# Designing a nanobody against a TonB C-terminal domain-containing protein

The target is a TonB C-terminal domain-containing protein from Rufibacter sp. DG15C.

Target sequence: MPTQDSTKVYSKEEVDAQAFFAPKKNSKNDLYNLMRFISKEYRFPGAAIRYGLSGDVLLLFTVDKQGNLTDFKVDKPMYPEIEAELIRVVQLTSGQWKPAMKDDKVVNSMFTLPWKFSVR

Starting nanobody, numbered sequentially along the chain: QVQLQESGGGLVQAGGSLRLSCAASGRYTFLFAMGWFRQAPGKEREFVATIRWSSGKTYYTDSVKGRFTISRDNAKNTVYLQMNSLKPDDTAVYYCAARRFEFFDEVLEPLFLYWGQGTQVTVSS

Computed backbone of the complex, before any changes:
Amino acid sequence: MPTQDSTKVYSKEEVDAQAFFAPKKNSKNDLYNLMRFISKEYRFPGAAIRYGLSGDVLLLFTVDKQGNLTDFKVDKPMYPEIEAELIRVVQLTSGQWKPAMKDDKVVNSMFTLPWKFSVR
Amino acid sequence: QVQLQESGGGLVQAGGSLRLSCAASGRYTFLFAMGWFRQAPGKEREFVATIRWSSGKTYYTDSVKGRFTISRDNAKNTVYLQMNSLKPDDTAVYYCAARRFEFFDEVLEPLFLYWGQGTQVTVSS
């Protein structure tokens, strides 16, 4: 009997459909709504402005079966204040995600968000 | 929030030139790119040109290549569109637009989140 563990977090390769940010009921499964939200809400920390920082961030988090976001992690963290602000902004979308699907059932899944920034 | 203000539109004879300006202001820190889109009567809005803010790299739609030049003045937070050899088909409302982040290496209209009110350009034949 295939029993899905209610705590298992599925990878991108394991799911049939990825989770996505869906602020409206007719939201499409793409990244545009999330990127628009980040673009409106993100505030560069003073240190980033002061030192003219640029870089890449790889943000990982879990989208659970209820569309909530947990377990935020930054791959190879380098800029704590910049990364913390990205986490704050993405966390504002918690509860507004469509969960990933596997075998016609909602599952917990890992979401990977690449993000580029430049303060210049 | 980013506020964009266009200027420089008007009426011009075919073959003539206009220069559009767009100043960015408001509560923001930095922009990744600014550009111009246009909408002719009865048509969908279309991409015209963009410029990456830090590098100055430019992109143009094919129908304006060689005739339009986008440029920037970082000190004034302003972009310009020099439009030469204007044709009646260039008649449209021209919108300035801006985006704050790259996210991907693609240039897509949905990622331009800040828009001016538009300035009319009319090219008479």

Every structure here is computed, and every verdict on binding comes from a prediction about the interface rather than a measurement.

## 1. Phe30→Ile, Glu102→Gln, Leu108→Pro

With these mutations, the binder's affinity probably rises far above that of our starting template. In CDR1, Ile30 keeps the target's Ile49 and Val119 and adds Phe44, while the binder's Phe32 now meets target residues Lys116, Phe117 and Ser118. In CDR3, Gln102 gains a backbone-to-backbone hydrogen bond with the target's Lys116, and Pro108 stays against the target's Tyr32.

A closer fit along the target's final strand may explain the gain, though we cannot credit any one mutation. This becomes our template.

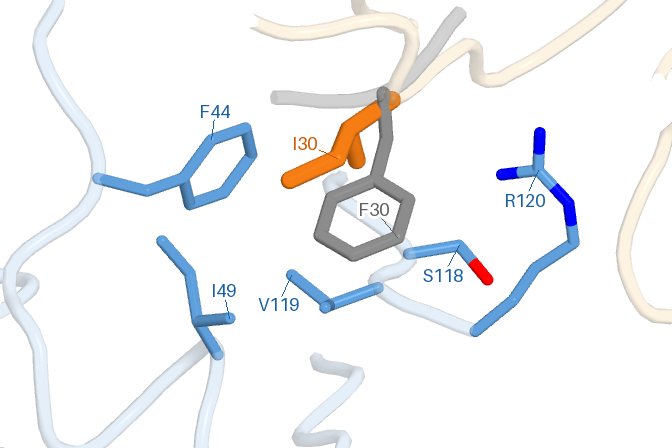
Phe30→Ile near target Phe44, Ile49 and Val119, with the old side chain gray, the new one orange and target residues blue. Only one of the repeated predictions is pictured each time, with dashes for its possible hydrogen bonds; some don't hold up in repeat predictions, and the text doesn't count them.

## 2. Ile30→Gly, Arg100→Asp, Phe104→Ser

The binder is now predicted to bind far less readily than the template, and gets no reliable placement. Consider what is removed. Glycine has no side chain for Ile30's hydrophobic patch, aspartate cannot donate Arg100's hydrogen bonds to the target backbone, and serine is too small to replace Phe104 against target Leu31, Met35, Leu113 and Pro114. Any of these could matter. We keep the template.

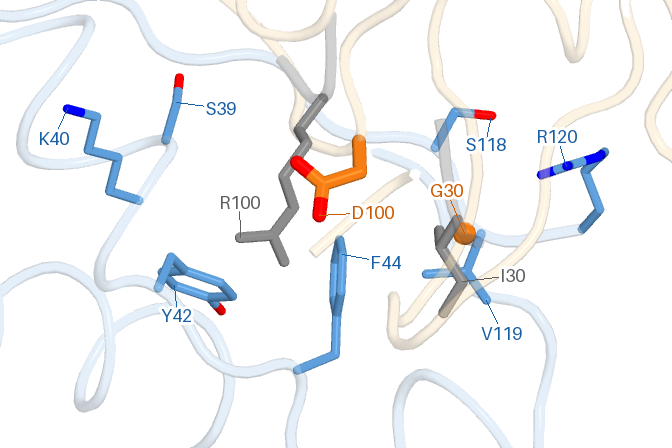
Arg100→Asp and Ile30→Gly, laid onto the earlier pose, near target Ser39, Tyr42, Phe44 and Val119.

## 3. Phe101→Tyr, Phe104→Tyr

We would expect this design to bind far more weakly than the template, and its pose is uncertain. Each mutation merely adds a hydroxyl, but look at the surroundings: Phe101 sits among target Ile38, Ser39, Tyr42, Phe44, Trp115 and Phe117, and Phe104 also has nonpolar neighbours. Perhaps one or both sites lack room or a hydrogen-bond partner for that hydroxyl. Neither mutation stays.

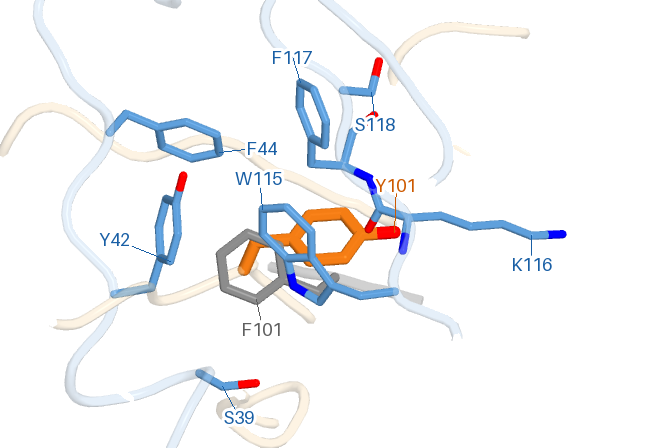
Phe101→Tyr, laid onto the earlier pose, near target Tyr42, Phe44, Trp115 and Phe117.

## 4. Phe32→Met, Phe101→Val, Pro108→Phe

Once these are introduced, we have a far weaker predicted binder, with no dependable pose. Methionine replaces a flat ring against the target's final strand, valine probably underfills Phe101's aromatic surroundings, and phenylalanine adds bulk and backbone freedom beside the target's Tyr32. All are hydrophobic, so shape seems to matter too. The template stands.

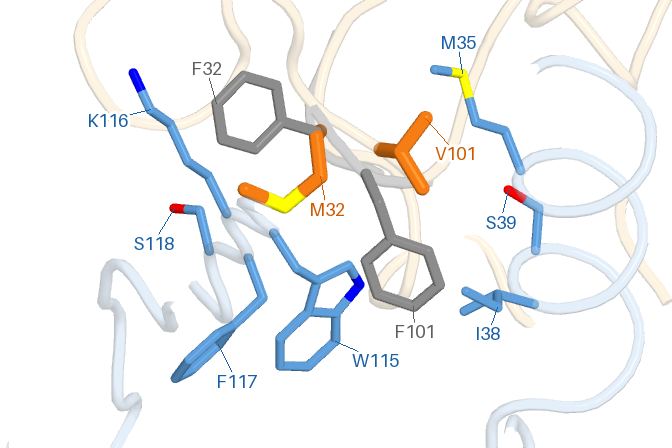
Phe101→Val and Phe32→Met, laid onto the earlier pose, near target Ile38, Trp115, Lys116 and Phe117.

## 5. Arg100→Asp

Our model estimates that this mutation alone greatly diminishes binding, leaving the complex unresolved. Arg100 hydrogen-bonds to the backbone of target Ser39 and Tyr42, where a helix gives way to a loop. Such places often expose carbonyl oxygens, which suit a long, positive donor, and aspartate is a short, negative acceptor. This mutation could by itself account for design 2. We retain arginine.

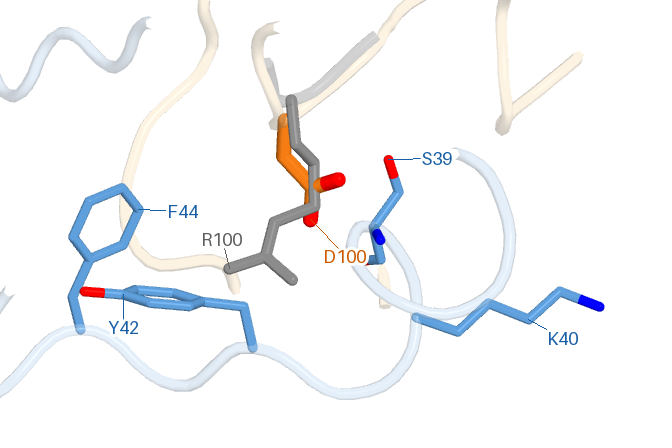
Arg100→Asp, laid onto the earlier pose, near target Ser39, Lys40, Tyr42 and Phe44.

## 6. Trp53→Tyr, Phe103→Thr

With this pair, predicted binding comes out far weaker than for the template, and no convincing pose emerges. Trp53, in CDR2, rests against the target's Arg120, and tyrosine offers a smaller face. Phe103 contacts target Met35, Ile38 and Trp115, bridging helix and strand, a gap that threonine is probably too small and polar to fill. We drop both.

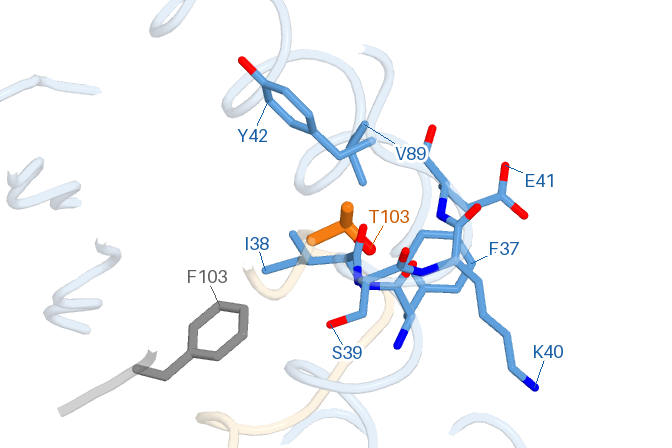
Phe103→Thr, laid onto the earlier pose, near target Phe37, Ile38, Ser39 and Tyr42.

## 7. Pro110→Leu, Leu113→Phe, Tyr114→Gly

This design's affinity probably sinks far below the template's, and its placement is doubtful. These CDR3 positions face the target's helix: Pro110 meets Tyr32, the binder's Leu113 meets Arg36, Ser39 and Lys40, and Tyr114 only grazes Ser39. A larger ring at 113 might crowd the helix, or glycine might loosen the loop's base; we cannot tell. The template is unchanged.

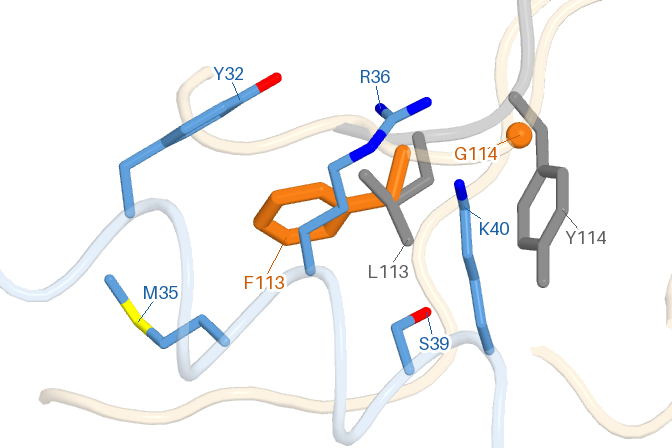
Leu113→Phe and Tyr114→Gly near target Tyr32, Met35, Arg36, Ser39 and Lys40.

## 8. Phe103→Leu

The binder is now predicted to bind less readily than the template. Leucine keeps target Met35, Ile38 and Trp115 and adds the target's Leu113, while the binder's Phe104 reaches the target's Phe111. However, Phe101 loses the target's Phe117, and the binder's Leu113 loses the target's Ser39. The phenyl ring may fill this space in a way that seats its neighbours better. Phe103 stays.

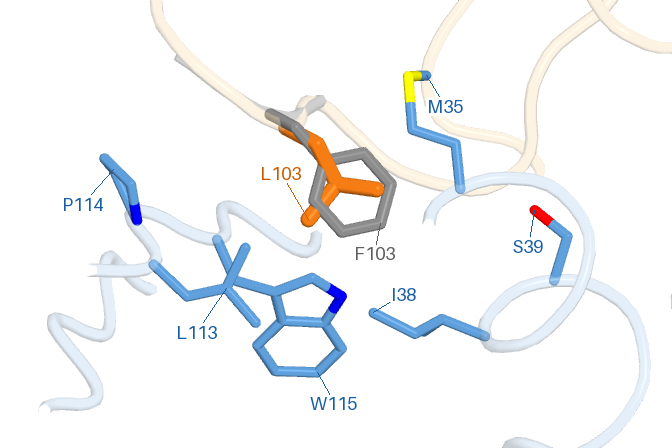
Phe103→Leu near target Met35, Ile38, Leu113 and Trp115.

## 9. Leu31→Tyr, Phe32→Arg, Arg100→Tyr

We would expect far weaker binding than the template's, and the model cannot settle on a pose. The binder's Leu31 only brushes the target's Ser118, so it has little contact to lose. Arginine at 32, though, puts positive charge near the target's Lys116, and tyrosine at 100 cannot reproduce arginine's array of hydrogen-bond donors. Both are plausible causes. We keep none of these.

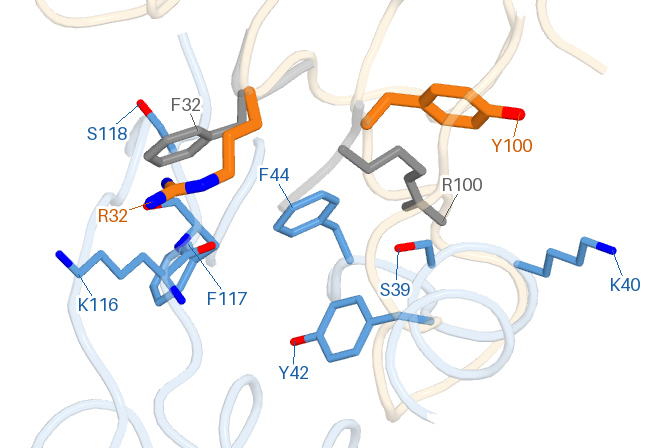
Phe32→Arg and Arg100→Tyr, laid onto the earlier pose, near target Ser39, Tyr42, Lys116 and Phe117.

## 10. Trp53→Tyr, Ser54→Asn, Phe103→Tyr

Once these are in place, the design becomes a much weaker predicted binder, without a trustworthy pose. Asparagine may disturb Ser54's hydrogen bond to the target's Ser118, and tyrosine brings a hydroxyl into Phe103's hydrophobic site. Notice that design 6 also carries Trp53→Tyr, so a shared cause is possible, though unproven. The template holds.

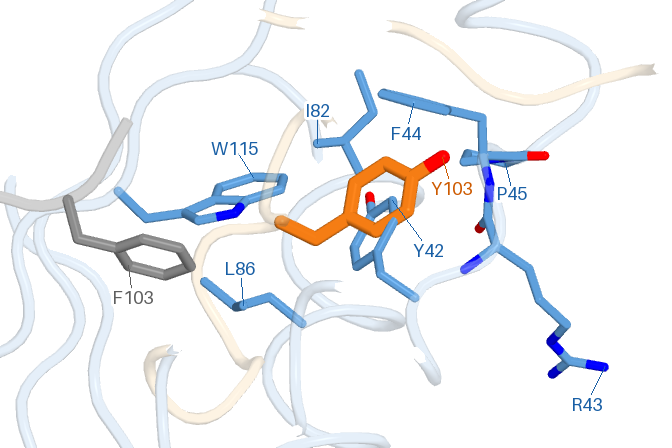
Phe103→Tyr, laid onto the earlier pose, near target Tyr42, Phe44, Pro45 and Trp115.

## 11. Phe32→Tyr, Phe103→Leu, Phe104→Ile

Our model estimates that these sharply diminish binding, and it cannot place the binder with confidence. Leucine at 103 alone gives a milder setback, so the other mutations probably add to it. Branched isoleucine may not match Phe104's fit against target Leu31, Met35, Leu113 and Pro114, and the new hydroxyl at 32 may not suit the target's strand. We keep the phenylalanines.

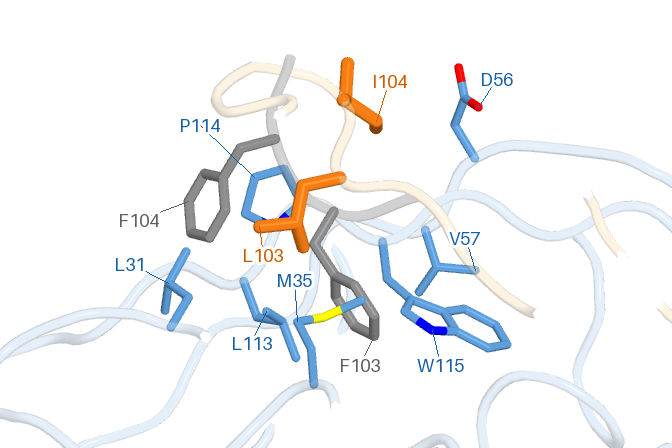
Phe103→Leu and Phe104→Ile near target Leu31, Met35, Leu113, Pro114 and Trp115.

## 12. Asp105→Glu

With this mutation, predicted binding comes out weaker than for the template. Asp105, in CDR3, forms a salt bridge with the target's Lys116. Glutamate has the same charge but hardly reaches that lysine, and a new contact between the binder's Val107 and the target's Tyr32 does not compensate. The extra methylene seems to misplace the carboxylate. Aspartate remains.

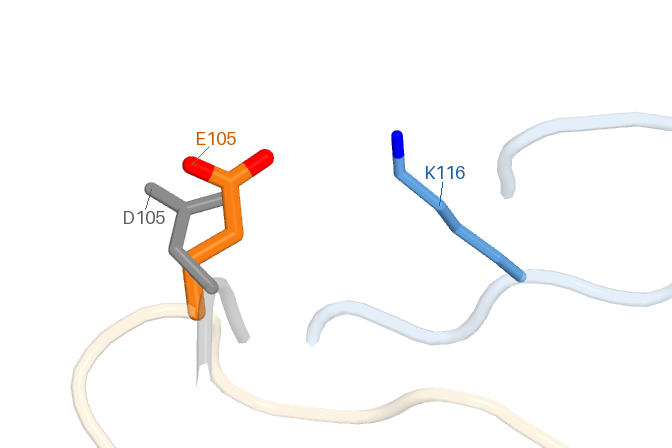
Asp105→Glu beside the target's Lys116.

## 13. Arg100→Ser

This design's affinity probably falls far below the template's, with no credible pose. Serine is neutral, so the result with aspartate is unlikely to reflect negative charge alone. Both residues lack arginine's positive charge and its long reach to the backbone of target Ser39 and Tyr42. We stay with the template.

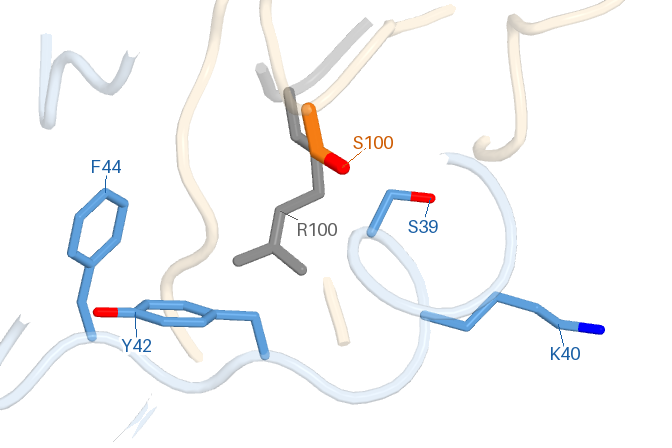
Arg100→Ser near target Ser39, Lys40, Tyr42 and Phe44.

## 14. Arg100→Asn, Phe101→Tyr

The binder is now predicted to bind far less readily than the template, and its position is again uncertain. Asparagine can donate hydrogen bonds, but is probably too short to reach Arg100's partners. Tyrosine again brings a hydroxyl into Phe101's largely nonpolar site. Since replacing Arg100 can be so costly alone, we learn little about position 101. Neither is kept.

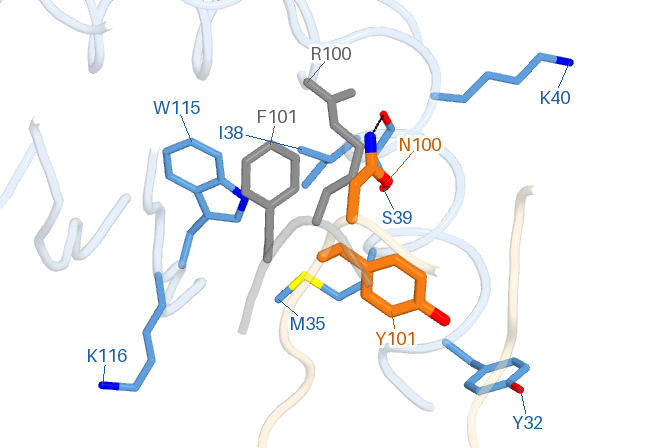
Phe101→Tyr and Arg100→Asn near target Met35, Ile38, Ser39 and Trp115.

## 15. Tyr28→Thr

We would expect this design to bind more tightly than the template. Tyr28, in CDR1, has no consistent contact with the target, whereas threonine hydrogen-bonds to the target's Arg120, in part through its backbone. The neighbouring Thr29 also settles against Arg120 and forms a backbone-to-backbone hydrogen bond with it, while Ile30 gives up target Ile49 and Val119.

The smaller side chain seems to let CDR1 shift toward the end of the target chain, trading some packing for hydrogen bonds. This is our new template.

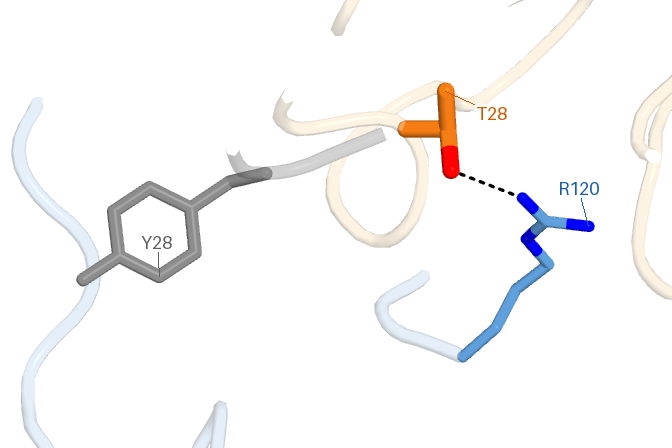
Tyr28→Thr beside the target's Arg120, with the old binder laid onto the new pose.

## 16. Thr29→Ser, Pro110→Glu

Once these are introduced, the design becomes a tighter predicted binder than the template. Ser29 keeps the backbone hydrogen bond to the target's Arg120 but loses the packing, and Glu110 lies against the target's Tyr32, as proline did. The binder's Pro108 picks up the target's Met35, while Phe104 lets it go. These contacts do not clearly explain the gain, or say which mutation provides it. We carry both forward.

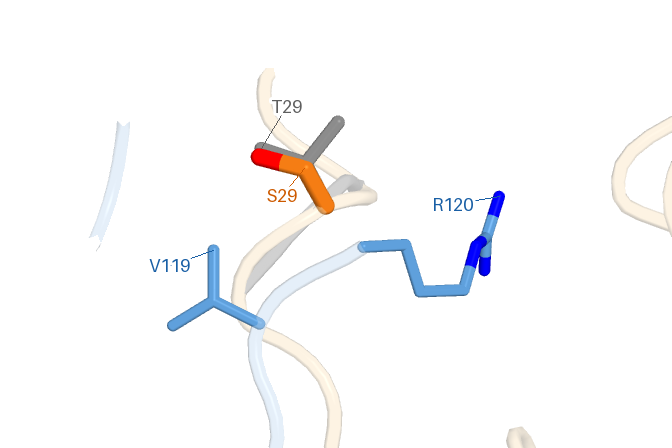
Thr29→Ser near target Val119 and Arg120.

## 17. Ser29→Ala, Trp53→Arg, Arg100→Pro

Our model estimates that these greatly diminish binding relative to the template, and it finds no reliable pose. Alanine could in principle keep Ser29's backbone hydrogen bond. But arginine at 53 sets a positive charge beside the target's Arg120, and proline at 100 cannot donate hydrogen bonds and constrains the loop. Losing Arg100 may be explanation enough. We keep the template.

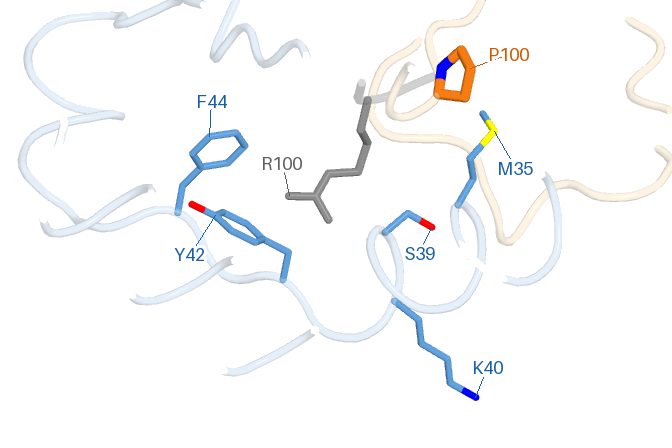
Arg100→Pro near target Met35, Ser39, Lys40, Tyr42 and Phe44.

## What this target wants from a binder

Design 16 is the best overall, predicted to bind far more strongly than the start, with a confidently modelled interface. It carries Tyr28→Thr, Thr29→Ser, Phe30→Ile, Glu102→Gln, Leu108→Pro and Pro110→Glu.

Final sequence: QVQLQESGGGLVQAGGSLRLSCAASGRTSILFAMGWFRQAPGKEREFVATIRWSSGKTYYTDSVKGRFTISRDNAKNTVYLQMNSLKPDDTAVYYCAARRFQFFDEVPEELFLYWGQGTQVTVSS

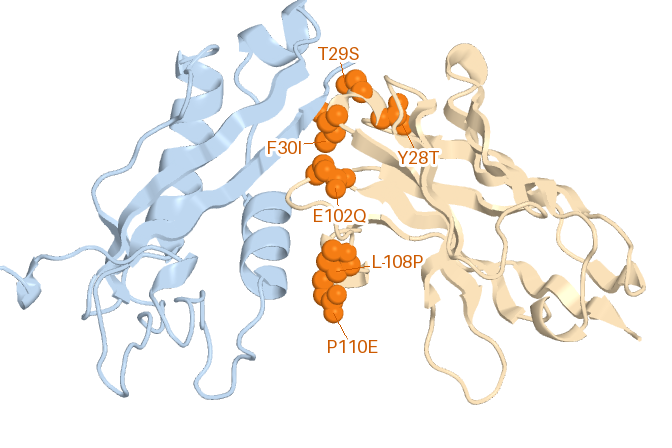
The final complex, with the target pale blue, the binder pale orange and side chains that differ from the start shown as orange spheres.

The predictions favor a hydrophobic CDR3 lying between the target's helix and its final strand. The binder's Phe101, Phe103 and Phe104 form that core, against target residues including Met35, Ile38, Phe44, Leu113 and Trp115. Only at 103 is the preference for phenylalanine tested alone. The clearest requirement is arginine at 100, a long, positive donor for the backbone of target Ser39 and Tyr42.

Along the strand, the favored design has Phe32 against target residues 116 to 118, Gln102 pairing with the target's Lys116 backbone, and Ser54 bonded to the target's Ser118. Trp53 and the backbone of Ser29 engage the target's Arg120. The predictions also prefer threonine to tyrosine at 28, and aspartate to glutamate at 105, although Thr28's hydrogen bonds and Asp105's salt bridge are not evident in the final model.

Above all, the predictions argue against replacing Arg100. They also discourage shrinking the core rings or adding hydroxyls to them, and placing arginine beside the target's Lys116 or Arg120, though most of that evidence comes from combined mutations. The predicted gains come from designs that preserve the core and adjust the loops around it.